Target, an SCP2 domain-containing protein from Bacillales: MEEIKKLFTEIDGALKDNPEQVKGVQAVYQFNFHEDESTVFQLVLNGENSYTTEGKKESPDCTLTMLKEDFLAMAKGELNGTRAFMSGRLRIKGNMGLALKLQSILATYNQTKNL

Starting nanobody, numbered sequentially along its chain: QVQLVESGGGLVQPGGSLRLSCVASGFTFSSNDIYTTGWFRQAPGKEREGLSRIFSFEGGPTSYSDSVKGRFTISRDNAKNTVYLQMNSLKPEDTAVYYCARSDGNAWSEKEYEYWGQGTQVTVSS

Structure prediction before any mutation:
């Protein structure tokens, strides 16, 4: 769990440091983990006011559910999100376009972070 | 209010064909929302068996159990909120109650399906 919290803190910092990556984007993404159904994280995209948080603060437009180790592997680029979705390792509920947009935003961030 | 209704079952001779329909109503999904529709069957005295599934979005994969692969074809018409199961080369062992089911996401196992129809009987007999 500490690695998950650290990752969302890093994403929050990146959103504040480079808000242009989410300019004009409004969406709420919720992340659930199979190992701990009581702990959720949200990525709230609202342009310059984007943030991450632990807990459910907003009604999600897109909910992603996976194992914690799979989430960390995806963040490191070691697990392809599209393949994980197609195989059932990543379950997505909600809008497909928003799910694809999330993948694109995170890929852009990883390029600027040299990861 | 949320309903799935199967139709198209009946009595057919071995080697024949049937087309099942699953009409969904009461759902407030757009064409861009992720959901999965699956076909299942249960013969008397047997466990319910998954047959095929299809995703809501274009280009999403279809899948089939080995028992029906090559004989059954799943398809969808999102404008009519309908999923079809074309069943060809029917055999007596295909006799069962056929169910459609729907999940609010990409789904693989039976327990990931939240909504179930009442079923339609298919009987393959000479």
């Amino acid at each position: 769990m500490e690695e998950i919290k650290k990752l969302f803190t890093e994403i929050d910092g990146a959103l504040k440091d480079n808000p242009e990556q989410v300019k004009g984007v409004q969406a709420v993404y919720q992340f659930n983990f199979h190992e701990d159904e009581s702990t959720v994280f949200q990525l709230v995209l609202n342009g310059e006011n984007s943030y991450t948080t632990e807990g459910k603060k907003e009604s999600p437009d897109c909910t992603l559910t996976m194992l914690k180790e799979d989430f960390l592997a995806m963040a490191k680029g070691e697990l392809n999100g599209t393949r994980a979705f197609m195989s059932g390792r990543l379950r997505i509920k909600g809008n497909m376009g928003l799910a694809l947009k999330l993948q694109s935003i995170l890929a852009t961030y990883n390029q600027t972070k040299n990861l | 209010q949320v309903q799935l209704v199967e139709s198209g079952g009946g009595l057919v001779q071995p080697g024949g064909s049937l087309r099942l329909s699953c009409v969904a109503s009461g759902f407030t999904f757009s064409s861009n929302d992720i959901y999965t529709t699956g076909w299942f069957r249960q013969a008397p005295g047997k466990e319910r068996e998954g047959l095929s599934r299809i995703f809501s979005f274009e280009g999403g994969p279809t899948s089939y159990s080995d028992s029906v692969k090559g004989r059954f074809t799943i398809s969808r018409d999102n404008a009519k909120n309908t999923v079809y199961l074309q069943m060809n080369s029917l055999k007596p062992e295909d006799t069962a109650v056929y169910y459609c089911a729907r999940s609010d996401g990409n789904a693989w196992s039976e327990k990931e399906y939240e909504y179930w129809g009442q079923g339609t009987q298919v009987t393959v007999s000479s």

All structures and changes in binding described here are predictions, not measurements.

## Trial 1

Problem: The starting nanobody is the first working design. How does it respond to I34L in CDR1 and D104E in CDR3?

Solution: Predicted binding is essentially unchanged, so neither replacement is kept. Like isoleucine, L34 rests against target F85, I92 and M96 and shares a backbone hydrogen bond with target G94. E104 only grazes target K93, which aspartate contacts more fully, while binder F55 gains contact with target F85.

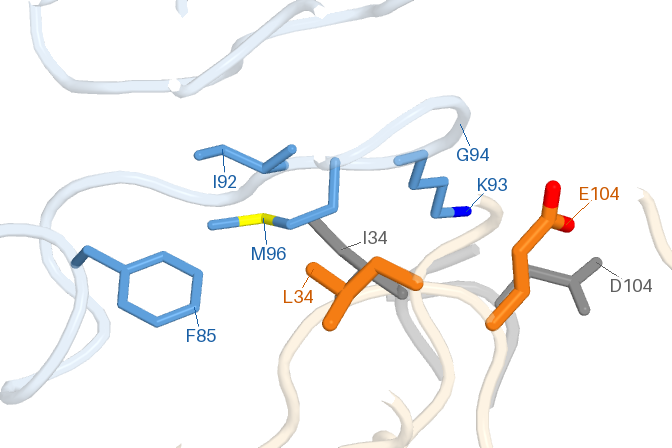
I34L and D104E beside target F85, I92, K93 and M96, with old side chains gray, new ones orange and target residues blue. Dashes in these pictures mark polar contacts in a single prediction; the text goes by what most predictions agree on, which may be fewer bonds.

## Trial 2

Problem: What follows from D33L in CDR1 together with N106Y in CDR3?

Solution: Predicted affinity decreases sharply, and the pair is dropped. Binder D33 only skims target G94 and N95, but N106 hydrogen-bonds to the target backbone at F85, L90 and I92. The variant cannot be placed reliably on the target. Losing the asparagine's compact amide is the likelier cause, though the replacements are not separated here.

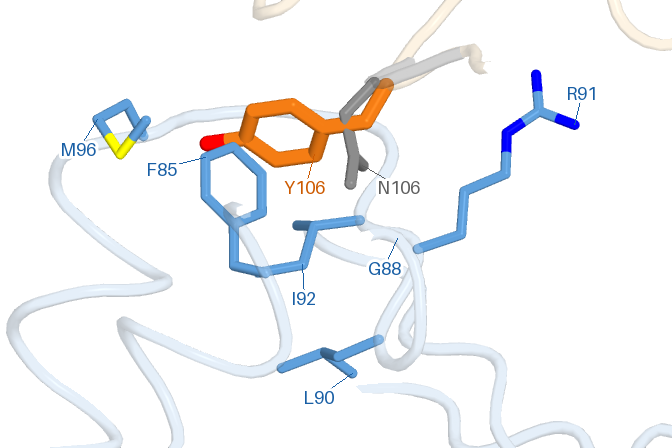
N106Y, overlaid on the earlier design's pose, near target F85, L90, R91 and I92.

## Trial 3

Problem: How does the binder fare with F57M in CDR2 and S103Y in CDR3?

Solution: This pair is expected to reduce affinity and is set aside. In the working design, F57 lies against hydrophobic target residues F85, M86 and M96, and S103 hydrogen-bonds to target R91. Removing the ring or crowding the serine's site could each be costly, but the variant's placement is too uncertain to tell.

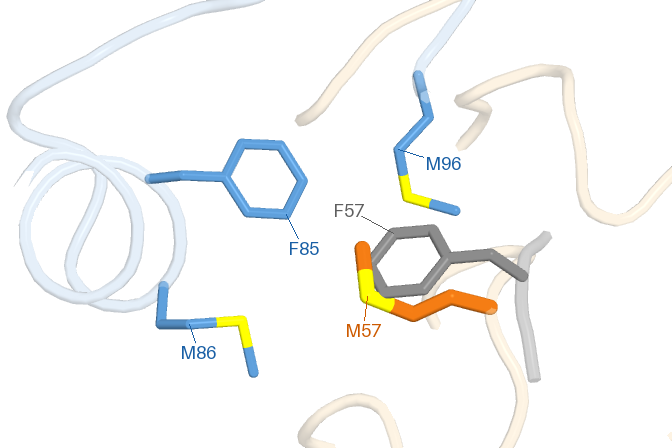
F57M with target F85, M86 and M96.

## Trial 4

Problem: What happens with D33T in CDR1 and W108Y in CDR3?

Solution: Predicted binding is improved, and both replacements enter the working design. Y108 keeps tryptophan's contacts with target M86, S87 and G88 and adds hydrogen bonds to the target backbone at F85 and M86. Its hydroxyl seems well suited to this helix end, where backbone carbonyls often lack partners. Binder T33 merely brushes target G94, although it may contribute too.

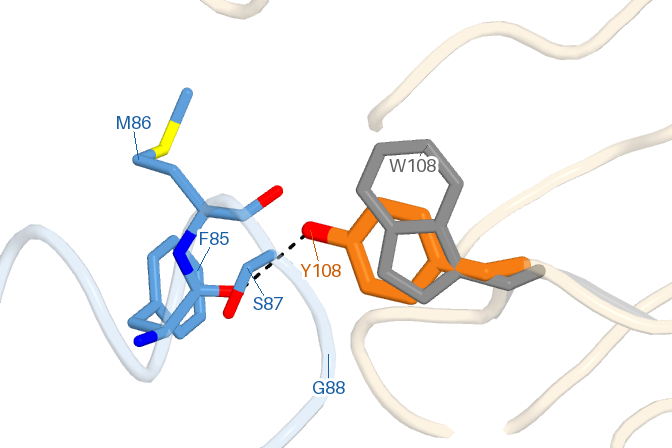
W108Y with target F85, M86, S87 and G88.

## Trial 5

Problem: What is the effect of N106F and E112W, both in CDR3?

Solution: A large decrease in affinity is predicted, so the working design stands. Phenylalanine cannot make the side-chain hydrogen bonds that binder N106 offers the target backbone, and tryptophan removes an acidic group lying against target R91. Either loss could matter, and no dependable structure emerges to distinguish them.

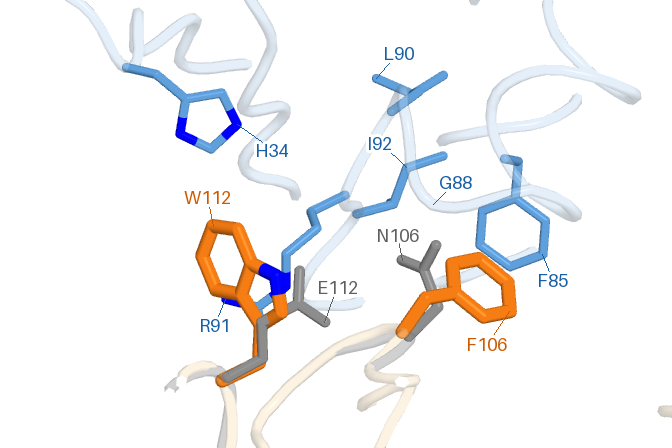
N106F and E112W, superimposed on the earlier design's pose, near target F85, L90, R91 and I92.

## Trial 6

Problem: What does I34Y in CDR1 do on its own?

Solution: It is expected to reduce affinity greatly, and isoleucine stays. Binder I34 nestles among target F85, I92 and M96, whereas the tyrosine variant has no convincing bound arrangement. Since leucine is tolerated in trial 1, this hydrophobic patch probably suits a medium aliphatic side chain better than a long ring with a polar tip.

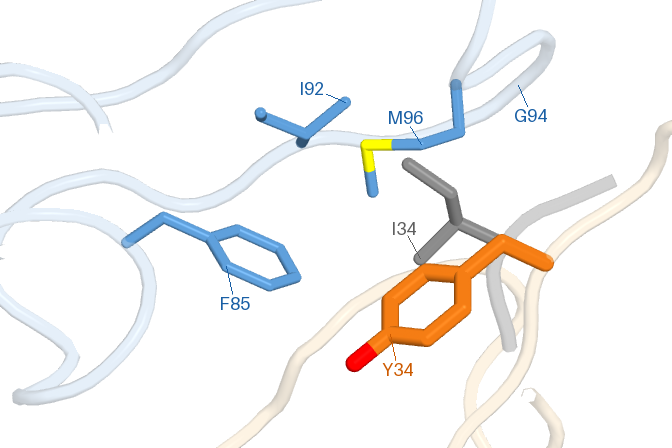
I34Y with target F85, I92, G94 and M96.

## Trial 7

Problem: How do P61L in CDR2 and N106S in CDR3 affect the design?

Solution: Predicted binding is reduced, and neither is retained. L61 contacts target M86 as proline does. S106 still hydrogen-bonds to target R91 and I92, even adding a backbone bond with the latter, but loses the bonds to target F85 and L90. Serine may be too short to bridge these backbone groups, though a cost from leucine is also possible.

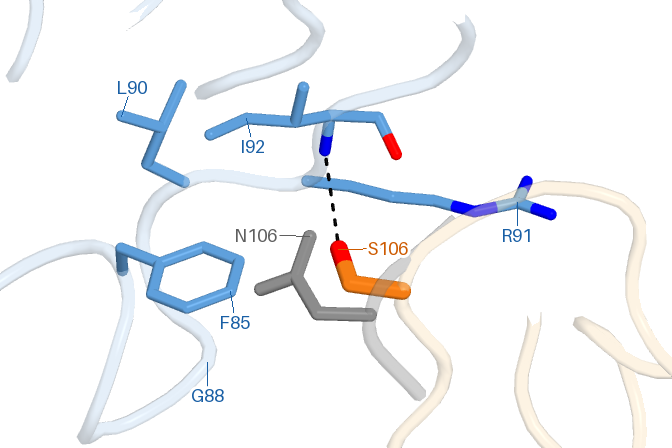
N106S with target F85, L90, R91 and I92.

## Trial 8

Problem: What comes of combining T37S in CDR1 with D104E in CDR3?

Solution: Predicted affinity increases, making this the working design. Binder position 37 has no persistent target contact before or after, and position 104 stays against target K93. Elsewhere, binder E112 gains a salt bridge to target R91, and Y108 also meets that arginine. Hydrogen bonds are lost from binder S103 and N106 to target R91, and from Y108 to target M86. These mixed shifts do not clearly explain the gain, and neither replacement can be credited alone.

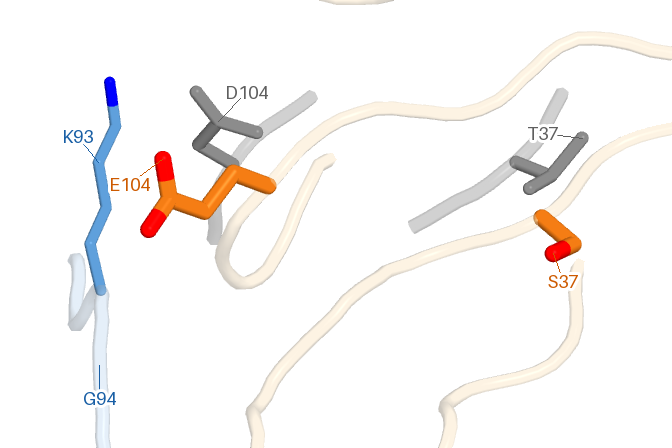
D104E and T37S, shown with target K93 and G94.

## Trial 9

Problem: What results from P61L in CDR2 alongside Y108E in CDR3?

Solution: The pair is expected to reduce affinity and is discarded. L61 again keeps its contact with target M86. Binder Y108 hydrogen-bonds to the target's F85 backbone and leans on its M86, G88 and R91, whereas E108 only grazes target M86 and S87. The lost aromatic surface and hydrogen bond plausibly explain the decline, though P61L may share in it.

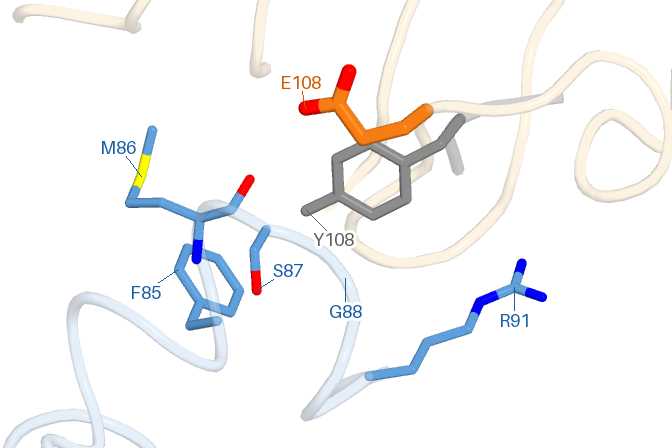
Y108E with target F85, M86, S87, G88 and R91.

## Trial 10

Problem: How does the single replacement E112R in CDR3 play out?

Solution: Predicted affinity decreases, so glutamate remains. Binder E112 forms a salt bridge with target R91. Arginine still reaches that residue but sets one positive charge beside another. Trading attraction for repulsion probably outweighs the gains elsewhere, which include a hydrogen bond from binder Y108 to the target's M86 backbone.

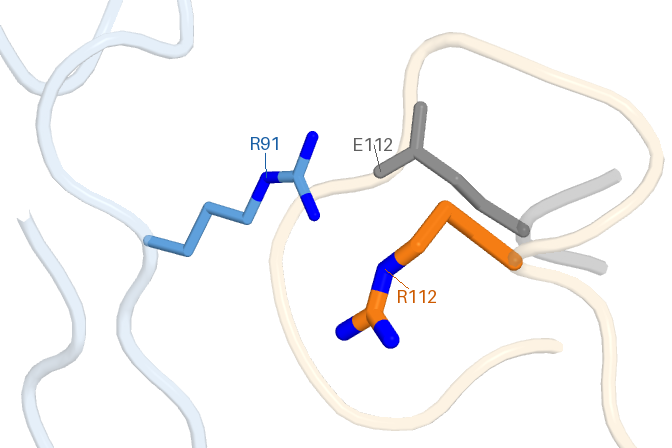
E112R with target R91.

## Trial 11

Problem: What changes with G105F in CDR3?

Solution: This replacement is expected to enhance affinity and joins the working design. Glycine scarcely reaches target I92 and K93, while phenylalanine lies against target R91 and K93. Their long side chains project from the same face of a strand and likely make a good seat for an aromatic ring. Binder E104 also gains a salt bridge to target K93, and Y108 regains its bond to target M86, although binder N106 and Y108 no longer rest against target R91.

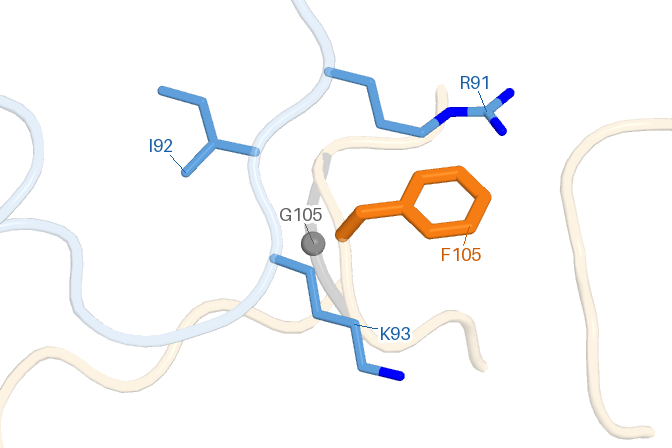
G105F with target R91, I92 and K93.

## Trial 12

Problem: What is the outcome of S31T in CDR1 plus E112S in CDR3?

Solution: Predicted binding is reduced, leaving the working design as it is. Binder position 31 gives up only a faint contact with target N95. At position 112, the salt bridge to target R91 dwindles to a glancing touch. Together with trial 10, this suggests that the negative charge is useful.

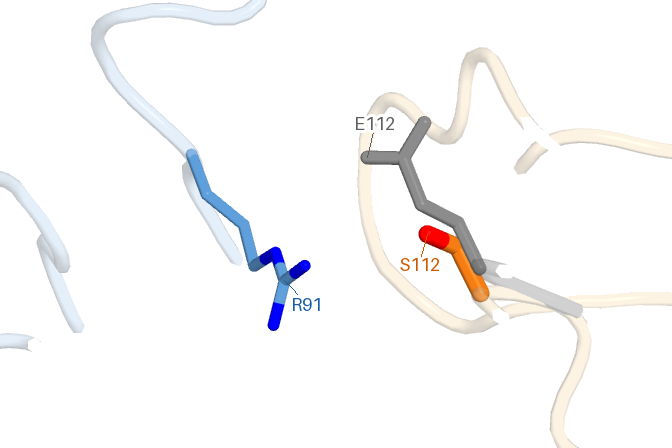
E112S with target R91.

## Trial 13

Problem: How does the binder respond to N106L alone, in CDR3?

Solution: Predicted affinity falls steeply, and asparagine is kept. Its side chain hydrogen-bonds to the target backbone at F85, L90 and I92, while the leucine variant cannot be positioned with confidence. Leucine is similar in size but nonpolar, which points to hydrogen bonding as the missing ingredient.

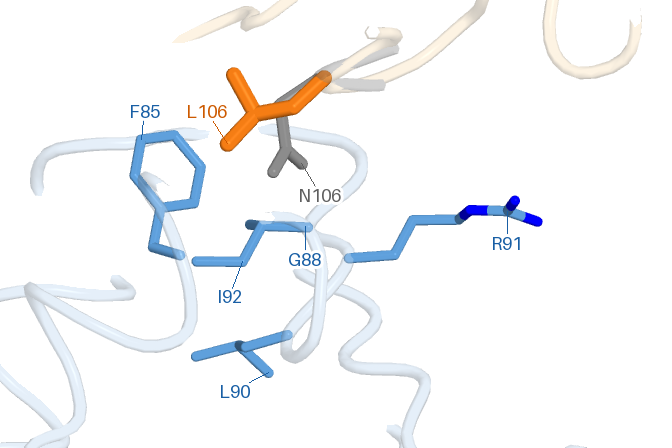
N106L, overlaid on the earlier design's pose, near target F85, L90 and I92.

## Trial 14

Problem: What does N106W do at the same binder position?

Solution: Predicted binding is greatly reduced, and the replacement is dropped. No trustworthy complex emerges. Tryptophan can donate a hydrogen bond, but its bulky rings presumably cannot reproduce the small amide's fit against the target backbone.

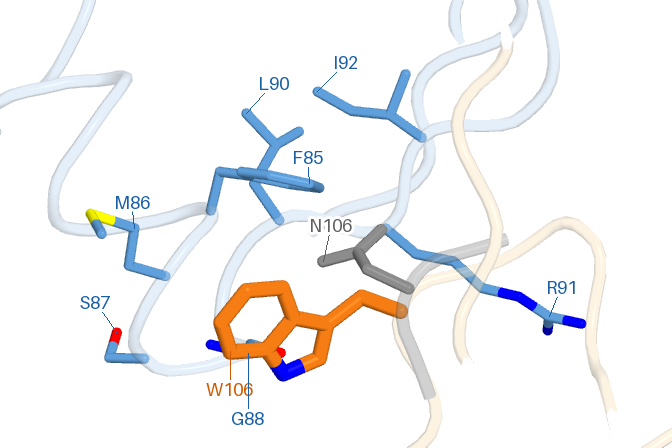
N106W with target F85, M86, L90, R91 and I92.

## Trial 15

Problem: What happens when P61L in CDR2 accompanies N106A in CDR3?

Solution: The combination is expected to reduce affinity severely and is not adopted. Alanine has no side-chain group to take over asparagine's hydrogen bonds, and the variant's contacts are unresolved. The milder decline with P61L and serine in trial 7 fits the idea that keeping some bonds helps, although the working design differs between the two trials.

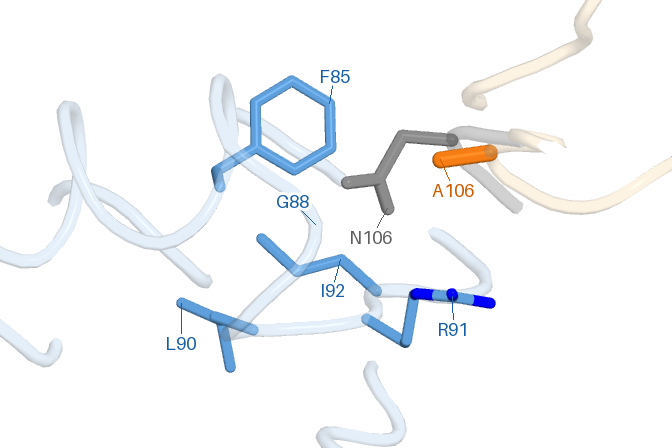
N106A with target F85, L90 and I92.

## Trial 16

Problem: Where do T33L in CDR1 and E104S in CDR3 lead?

Solution: Predicted binding is about the same, so the working design carries on without them. L33 makes fuller contact with target G94 than threonine does. S104 stays against target K93 but loses the salt bridge. The effects may cancel, or both may be small.

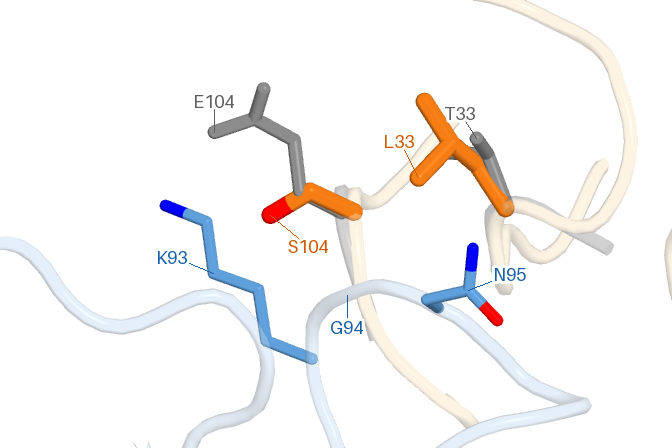
E104S and T33L with target K93, G94 and N95.

## Trial 17

Problem: What about T33Y and E104D at those same binder positions?

Solution: Predicted affinity holds roughly level, and neither replacement is taken up. Y33 spreads over target G94 and N95, where threonine only brushes G94. The shorter D104 loses the salt bridge and just skims target I92, K93 and G94. Both positions appear fairly tolerant, though compensation is again possible.

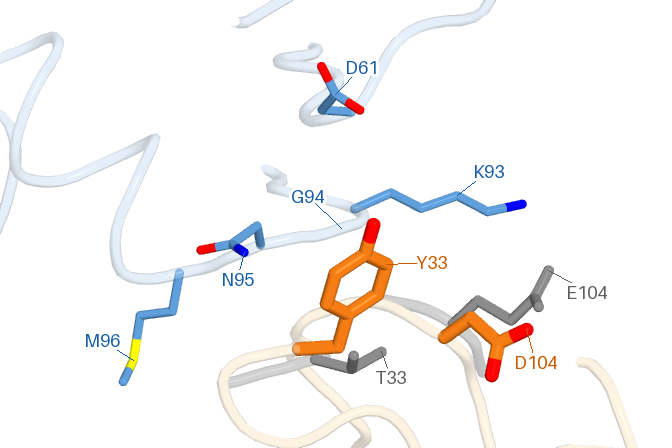
E104D and T33Y with target K93, G94, N95 and M96.

## The final design

The best design overall comes from trial 11 and carries D33T, T37S, D104E, G105F and W108Y. Its predicted binding is greatly improved over the start, and its interface is modelled with confidence.

Final sequence: QVQLVESGGGLVQPGGSLRLSCVASGFTFSSNTIYTSGWFRQAPGKEREGLSRIFSFEGGPTSYSDSVKGRFTISRDNAKNTVYLQMNSLKPEDTAVYYCARSEFNAYSEKEYEYWGQGTQVTVSS

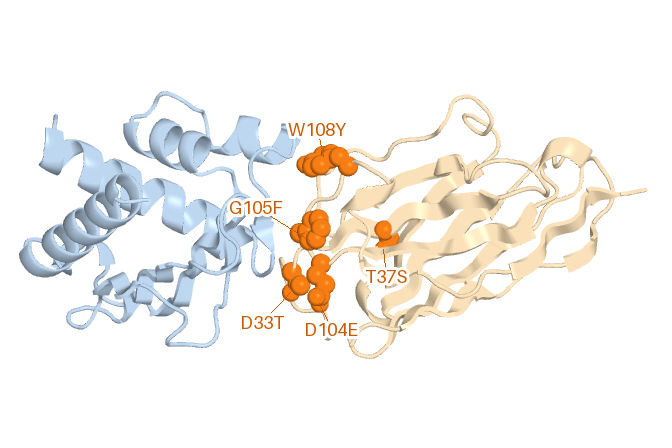
The whole final complex, with the target pale blue, the binder pale orange and side chains that differ from the start as orange spheres.

## What this target wants from a binder

Above all, the predictions favor asparagine at binder position 106, bonded to the target backbone at F85, L90 and I92. Around it, they favor phenylalanine at 105 against target R91 and K93, glutamate at 112 paired with target R91, and probably tyrosine at 108 beside target F85 through G88.

Binder position 34 suits isoleucine or leucine, facing target F85, I92 and M96. Binder F57 and P61 add nonpolar contact with target F85 and M86, while the backbones of N32 and I34 bond to target M96 and G94, respectively. Binder positions 33 and 104 seem to allow more variety.

The predictions argue against aromatic, aliphatic or serine replacements at 106, tyrosine at 34 and arginine at 112. On the weaker evidence of paired replacements, they also discourage F57M, S103Y, Y108E and E112S.